# A nanobody against a deoR-type HTH protein, swap by swap

Our target is an HTH deoR-type domain-containing protein from Enterobacterales.

Target sequence: MARMATMKASRCRQRVTGQGERLIRLTMALFYGQTISVRYIIRQFDVSPRTARRDLTHLAFVLESAGPHRWRLAPSLKP

Starting nanobody, numbered sequentially rather than by an antibody scheme: ELQLVESGGGLVQAGGSLTVSCAASGDGDTIISMGWSRQAPGKERELVAEISNLREIKYADTVKGRFTISRDNAKNTLYLQMNSLKPEDTAMYYCAATYINENGDKAYHWGQGTQVTVSG

Folding the sequences together gives this model.
Amino acid sequence: MARMATMKASRCRQRVTGQGERLIRLTMALFYGQTISVRYIIRQFDVSPRTARRDLTHLAFVLESAGPHRWRLAPSLKP
Amino acid sequence: ELQLVESGGGLVQAGGSLTVSCAASGDGDTIISMGWSRQAPGKERELVAEISNLREIKYADTVKGRFTISRDNAKNTLYLQMNSLKPEDTAMYYCAATYINENGDKAYHWGQGTQVTVSG
């Protein structure tokens, strides 16, 4: 019930963001100064904790720590 | 939970070759780099070789040209091919991984080690 009632805020079940689109959106967020975390990825994309951790492993080469559990774009990649 | 299991150690004569392996299980898809370190009796543990999930490789100067690190991502298994072995290569060889833990932080994990003994 709650999942259907929040369609505007999160989604109907059929809106599943694939890994490729998810990684692109995460990269864009990082580029614009957003910090990310496992919780951020779960909330934004409705994915499992394990999937969020895997996303971070794919992005690790462009990330630096922004405090406990949080990551930002590494300085060498900022415009 | 990430687990690392080394195997393939043994006794080999100087000039010989040996391959050690490290199988990662559990949270293996959260690994961002893996490597080998070694510790001889009475000495400090030293990094031997490391490979990232982007295939970036580093070697200690003492093993360059003799040792080759590789990783089979499908099997989550790390290998170290050791050629032209010398008695000074005798050590316990430890597999290690850097990974993203359950809290989303970078963490480090060691295996139990496998003994390599080079005689002669």
């Amino acid at each position: 019930m709650a999942r259907m009632a929040t369609m505007k805020a999160s989604r109907c079940r059929q809106r599943v963001t694939g890994q490729g689109e998810r990684l692109i959106r995460l990269t864009m967020a990082l580029f614009y100064g957003q910090t990310i975390s496992v919780r951020y990825i779960i909330r934004q994309f409705d994915v499992s904790p394990r999937t969020a951790r895997r996303d971070l492993t794919h992005l690790a080469f462009v990330l630096e720590s922004a405090g406990p559990h949080r990551w930002r774009l590494a300085p060498s990649l900022k415009p | 939970e990430l687990q690392l299991v080394e195997s393939g150690g043994g006794l080999v004569q100087a000039g010989g070759s040996l391959t050690v392996s490290c199988a990662a299980s559990g949270d293996g898809d959260t690994i961002i780099s893996m490597g080998w370190s070694r510790q001889a009796p009475g000495k400090e543990r030293e990094l031997v070789a490391e490979i990232s999930n982007l295939r970036e490789i580093k070697y200690a100067d003492t093993v360059k040209g003799r040792f080759t690190i590789s990783r089979d991502n499908a099997k989550n298994t790390l290998y170290l091919q050791m050629n032209s072995l010398k008695p000074e290569d005798t050590a316990m060889y430890y597999c290690a991984a850097t990974y993203i833990n359950e809290n989303g932080d970078k963490a480090y994990h060691w295996g139990q080690g496998t003994q390599v003994t080079v005689s002669g």

Every structure here is computed, and every effect on binding is a judgment of a predicted interface, not a measurement.

## CDR1 and CDR3

We begin with T30Q in the binder's CDR1 and D105N in its CDR3, and the variant is predicted to bind far worse than the start. Originally, T30 rests against target R53, while D105 lies against target H69 and hydrogen-bonds to its backbone and side chain. The swaps lengthen one residue and neutralize the other, but the variant cannot be placed reliably, so we cannot see which matters. The start remains our best design so far, the incumbent.

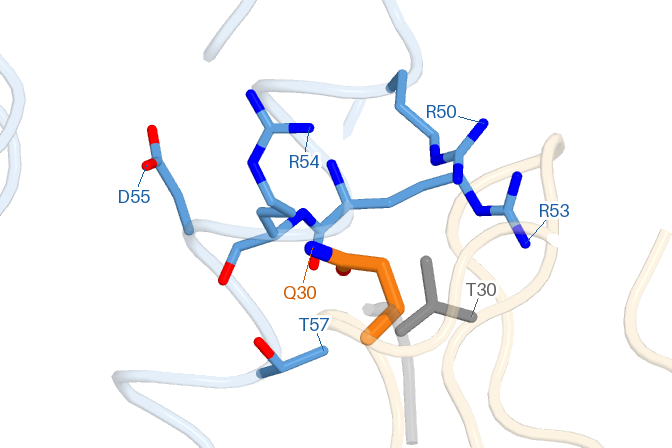
T30Q, overlaid on the earlier pose near target R50, R53, R54 and T57, with the old side chain gray, the new one orange and target residues blue. Each close-up shows one of several predicted models, with close polar atoms joined by dashes; a bond that most other predictions lack is treated as absent in the text.

Next come D27E and D29Y in CDR1, which together rank far lower. In the incumbent, D27 forms salt bridges with target R50 and R53, and D29 with target R50 and R54. Glutamate keeps the charge but extends its reach; tyrosine gives it up. The new pose is uncertain, though a poorer match to these arginines is a reasonable inference.

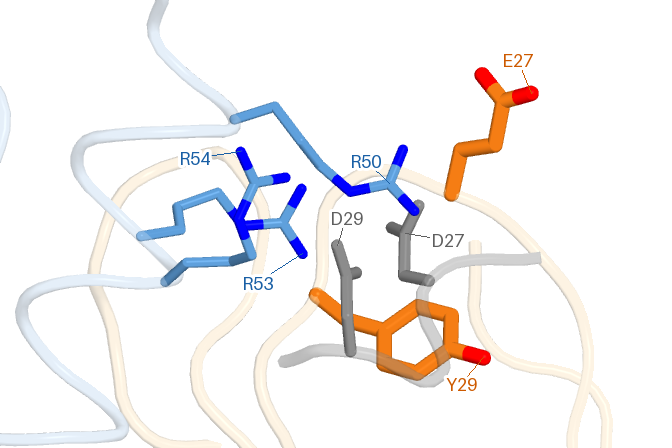
D27E and D29Y, overlaid on the earlier pose beside target R50, R53 and R54.

With T30I in CDR1 and N103E in CDR3, the predicted effect is negative. Isoleucine removes a hydroxyl beside target R53. Glutamate adds charge where N103 leans on target H69 and holds it through a backbone hydrogen bond. Without a trustworthy pose, neither swap can be singled out.

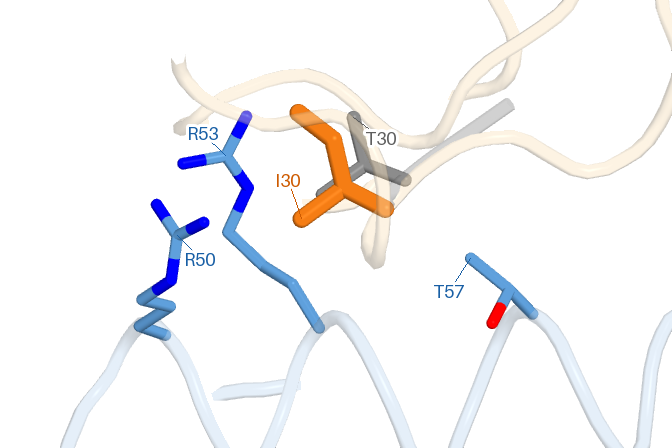
T30I with target R50, R53 and T57.

Now take N103Q and G104V, neighbors in CDR3. This variant is predicted to bind far worse. The original residues use their backbones to hydrogen-bond to target H69 and W71, respectively. Glycine allows backbone shapes that branched valine resists, so the loop may no longer fit, although the modelled complex is too uncertain to show that.

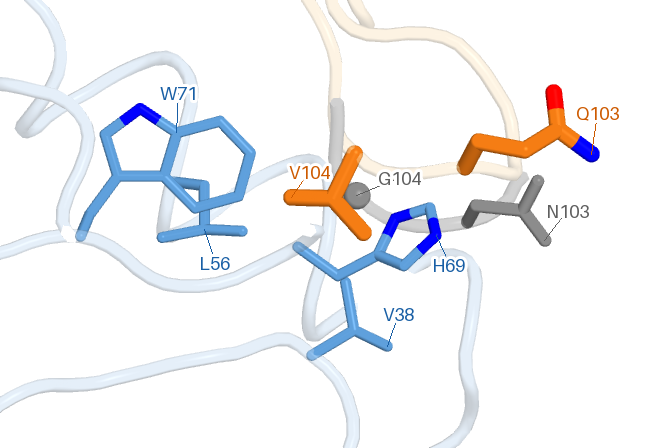
N103Q and G104V among target V38, L56, H69 and W71.

Staying in CDR3, Y99R with N101H ranks far lower. Binder Y99 only grazes target R53, while the backbone of N101 hydrogen-bonds to it. Bringing another arginine toward that positive charge could be unfavorable, or histidine could disturb the loop. No dependable placement emerges to settle the question.

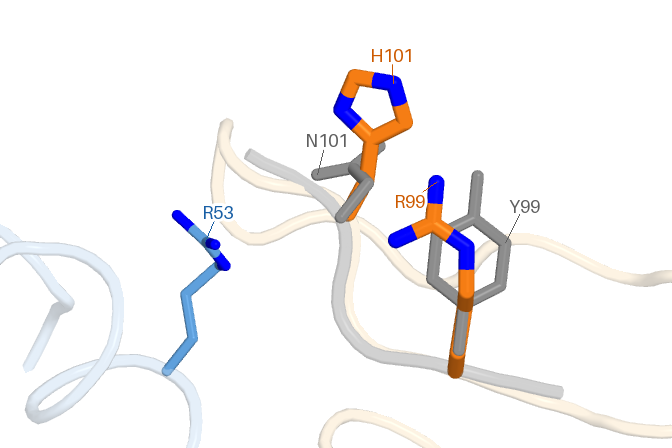
Y99R and N101H beside target R53.

Back in CDR1, the pair D29Q and T30H is predicted to bind worse. Neutral glutamine cannot reproduce the salt bridges from D29 to target R50 and R54, and histidine puts a ring where the smaller threonine meets target R53. Lost charge and added bulk are both plausible causes, but the variant's own contacts are unresolved.

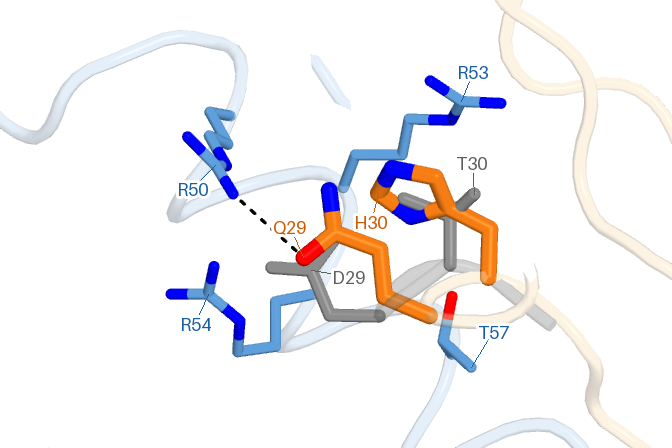
D29Q and T30H with target R50, R53, R54 and T57.

## CDR2 alongside the other loops

We now combine E56N in CDR2 with N103E in CDR3. The variant ranks far higher and becomes the incumbent, so both swaps carry forward.

The contacts do not explain this gain. Binder position 56 has no consistent partner before or after, and E103 keeps the packing and backbone hydrogen bond that N103 makes with target H69. Notice that N103E also appears in a lower-ranked variant, alongside T30I. A pair's outcome need not tell us the worth of either member.

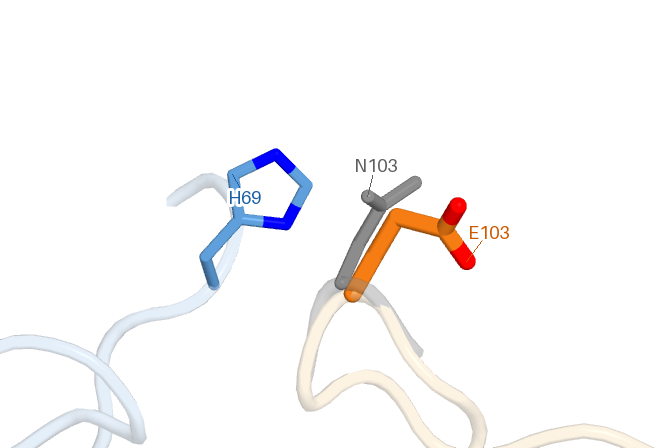
N103E next to target H69.

On this background, G26L and D29S in CDR1 have a negative predicted effect. The backbone hydrogen bond from G26 to target R50 disappears, and leucine finds no stable contact in its place. S29 still touches target R54, but the salt bridges to R50 and R54 are gone. Even the unchanged binder D27 loses its bridge to target R53, suggesting that the loop's contacts support one another.

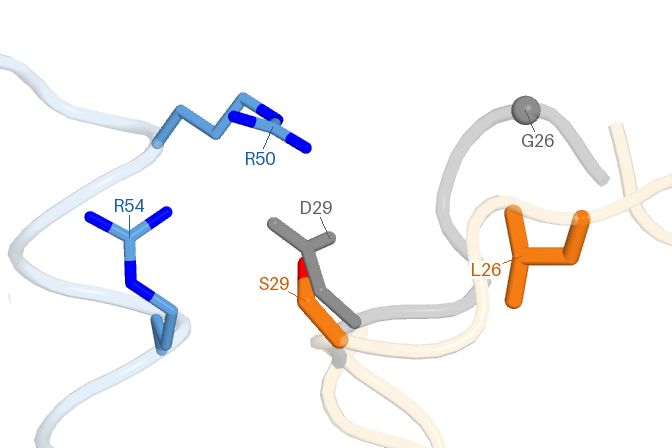
G26L and D29S with target R50 and R54.

What about G26P in CDR1 with G104V in CDR3? It is predicted to bind far worse. Each glycine supplies a backbone hydrogen bond, G26 to target R50 and G104 to target W71, and each replacement restricts the backbone. With no reliable pose, strain is only an inference, but it fits the earlier result with G104V too.

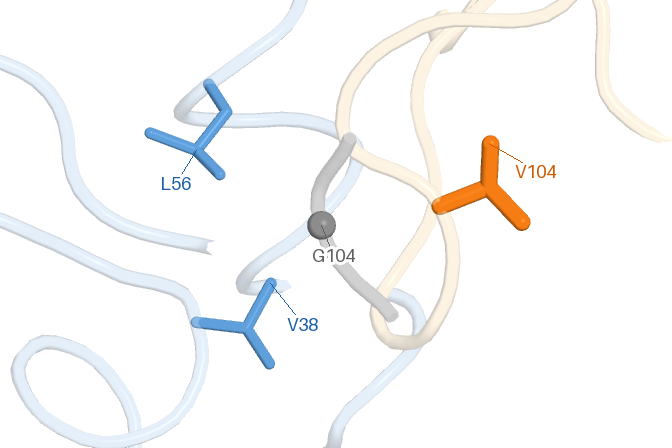
G104V, overlaid on the earlier pose near target V38 and L56.

Turning to CDR2, N53K with L54R is predicted to bind better, and both swaps enter the incumbent. Binder N53 hydrogen-bonds to the backbone of target T57; lysine trades that for packing against target T57 and H58. At binder position 54, arginine lies against target F61, as leucine does. Elsewhere, binder D29 gains packing against target R50.

Arginine's long chain and flat, charged tip can suit an aromatic ring, which may contribute here. Because the swaps arrive together, we cannot assign the credit.

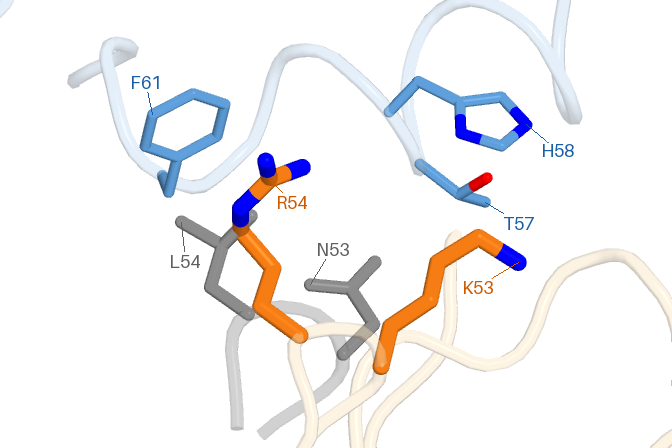
N53K and L54R with target T57, H58 and F61.

## Along the target from R50 to F61

Consider D27N in CDR1 with Y99F in CDR3. This variant ranks far lower. Binder D27 packs against target R53 and forms salt bridges with R50 and R53, whereas asparagine manages just a hydrogen bond to R50. Binder position 99 skims target R53 with either ring. Since asparagine is nearly the same size as aspartate, the missing charge is the likelier explanation, though the lost tyrosine hydroxyl may also count.

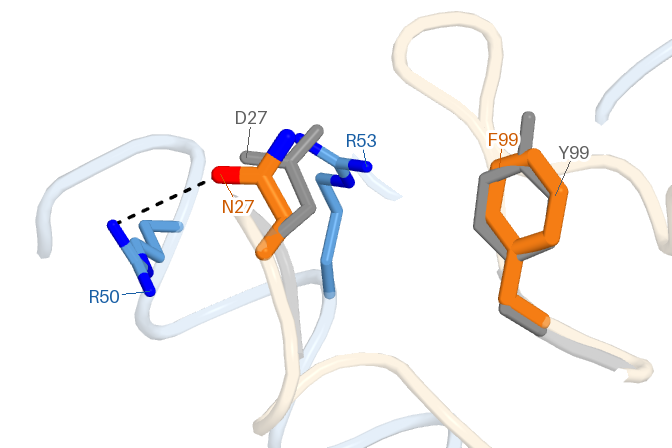
D27N and Y99F beside target R50 and R53.

For K53L and R54G in the binder's CDR2, the predicted effect is negative. Leucine keeps contact with target T57 but not H58, and glycine has no side chain to lay against target F61. Binder D29 also stops packing against target R50, while binder T30 gains a backbone hydrogen bond to T57. That bond apparently does not make up for the lost packing.

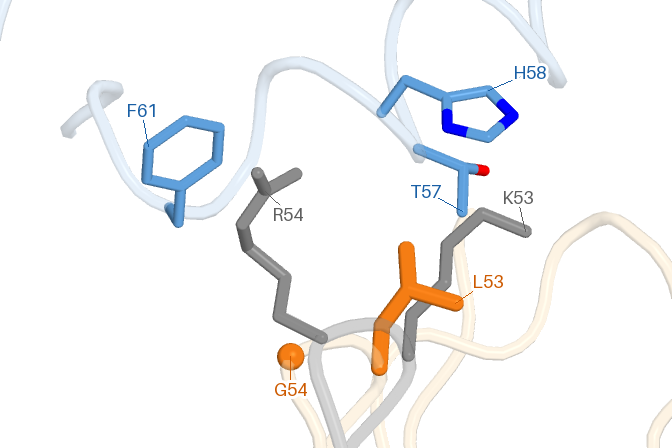
Binder swaps K53L and R54G with target T57, H58 and F61.

Pair G28E in CDR1 with I100L in CDR3, and the design is predicted to bind far worse. G28 brushes target R50, but glutamate makes no lasting contact, despite its complementary charge. I100 nestles against target R53, L56 and T57; leucine preserves the backbone hydrogen bond to R53 but packs only against L56 and T57.

Farther away, binder D29 loses its packing against target R50, and binder E103 its backbone hydrogen bond to target H69. Moving a side-chain branch at position 100 may shift how the binder sits, although G28E could share the responsibility.

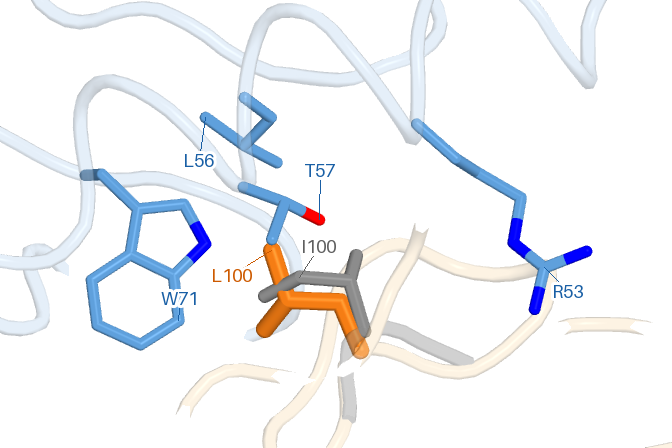
I100L among target R53, L56, T57 and W71.

Introducing tyrosines through D27Y in CDR1 and N101Y in CDR3 gives a strongly negative predicted effect. Both original residues engage target R53, D27 by a salt bridge and N101 through its backbone, and D27 also pairs with target R50. Bulky, neutral rings could crowd this patch while removing its charge partner, but the variant has no convincing pose to inspect.

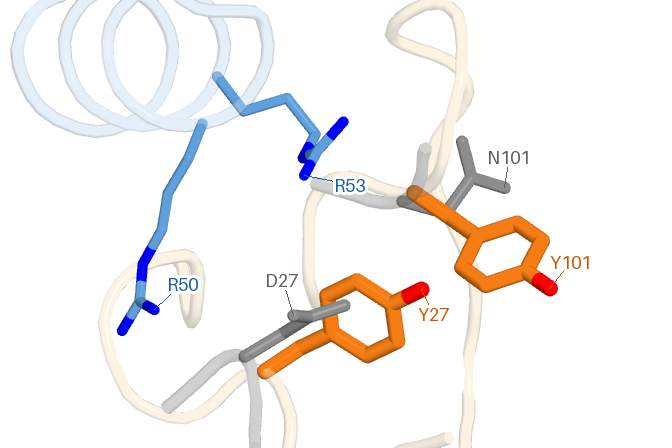
D27Y and N101Y with target R50 and R53.

Now we put G28V in CDR1 together with K53N, which restores the starting residue in CDR2. The variant ranks higher and takes over as incumbent. Valine, like glycine, makes only glancing contact with target R50. Asparagine gives up lysine's packing against target T57 and H58 and just brushes T57.

Binder T30 gains a backbone hydrogen bond to target T57, but so does the lower-ranked variant with K53L and R54G, so the contacts offer a partial explanation at best. We can say that a high rank does not require lysine at binder position 53.

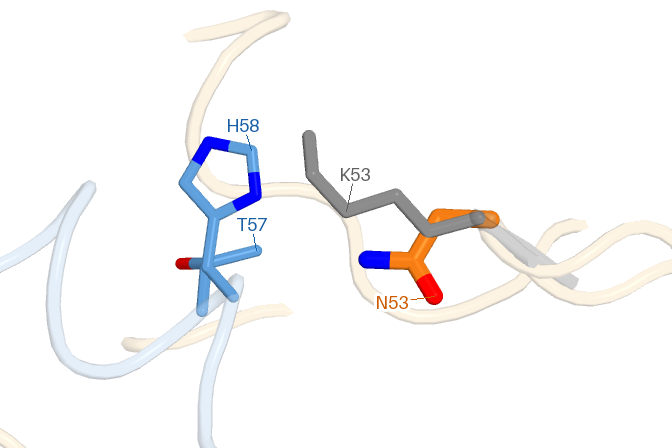
K53N beside target T57 and H58.

## CDR3 near target H69 and W71

With N101D and K106R in CDR3, predicted binding is about the same, and the incumbent stays. D101 retains the hydrogen bond to target R53, which comes from the binder's backbone. R106 rests on target W71 as lysine does and adds a hydrogen bond to the backbone of target A60, but it also sits near the positive charge of target K78. Attraction and repulsion may roughly cancel.

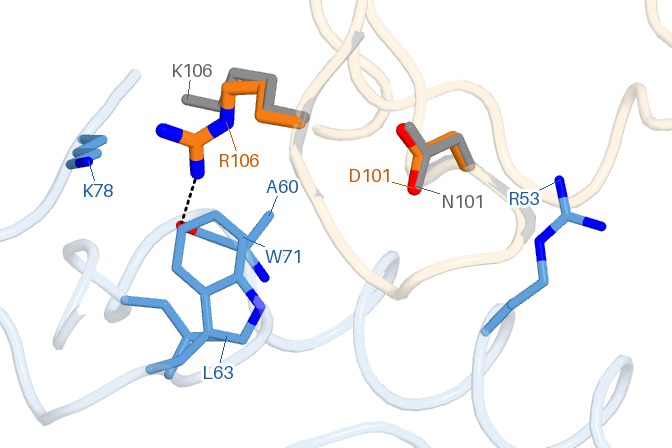
N101D and K106R with target R53, A60, W71 and K78.

Combining D27Y in CDR1 with D105N in CDR3 produces a variant that ranks lower. Tyrosine lies against target R50 and R53, replacing salt bridges with packing. N105, meanwhile, preserves the hydrogen bonds and packing that D105 makes with target H69. The visible loss is at binder position 27, which again suggests that these arginines need a negative partner.

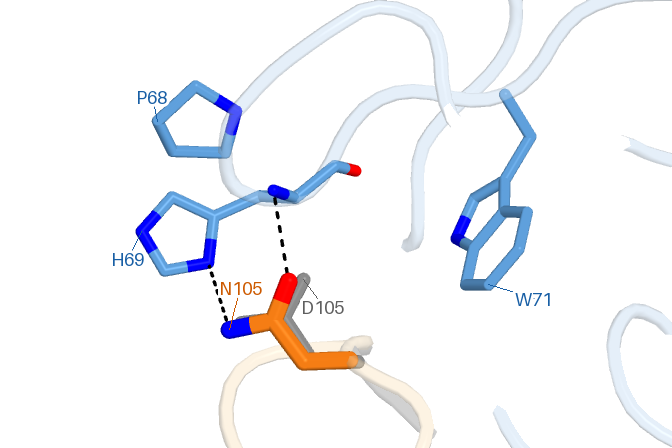
D105N with target P68, H69 and W71.

## The whole interface

The best design overall is the incumbent reached with G28V and K53N. It differs from the start by G28V, L54R, E56N and N103E, has a confidently modelled interface, and is predicted to bind far better.

Final sequence: ELQLVESGGGLVQAGGSLTVSCAASGDVDTIISMGWSRQAPGKERELVAEISNRRNIKYADTVKGRFTISRDNAKNTLYLQMNSLKPEDTAMYYCAATYINEEGDKAYHWGQGTQVTVSG

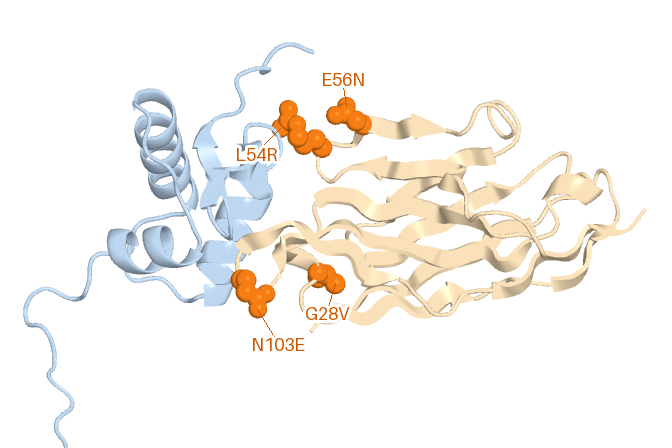
The final complex, with the target pale blue, the binder pale orange and the side chains changed by G28V, L54R, E56N and N103E as orange spheres.

So what does this target want? The predictions favor aspartates at binder positions 27 and 29, facing target R50, R53 and R54. Every variant that replaces either ranks lower, though always with a companion swap. Nearby, they favor compact T30 against target R53 and T57, and isoleucine at position 100 against target R53, L56 and T57. Binder I32 covers target A60, but no alternative is tested.

In CDR2, the favored designs have a long side chain at binder position 54 against target F61, with arginine in the best, while packing from position 53 appears dispensable. They also carry N56 together with E103 in CDR3, for reasons the contacts leave open.

Much of CDR3 works through its backbone: positions 100 and 101 bond to target R53, 103 to target H69, and 104 to target W71. The predictions favor keeping glycine at 104, a small hydrogen-bonding side chain at 105 for H69, and lysine or arginine at 106 against W71.

Going by these paired swaps, the things to avoid are replacing the binder's glycines at 26 and 104, putting rings at 101, enlarging 30 and, most consistently, taking negative charge away from the target's arginine patch.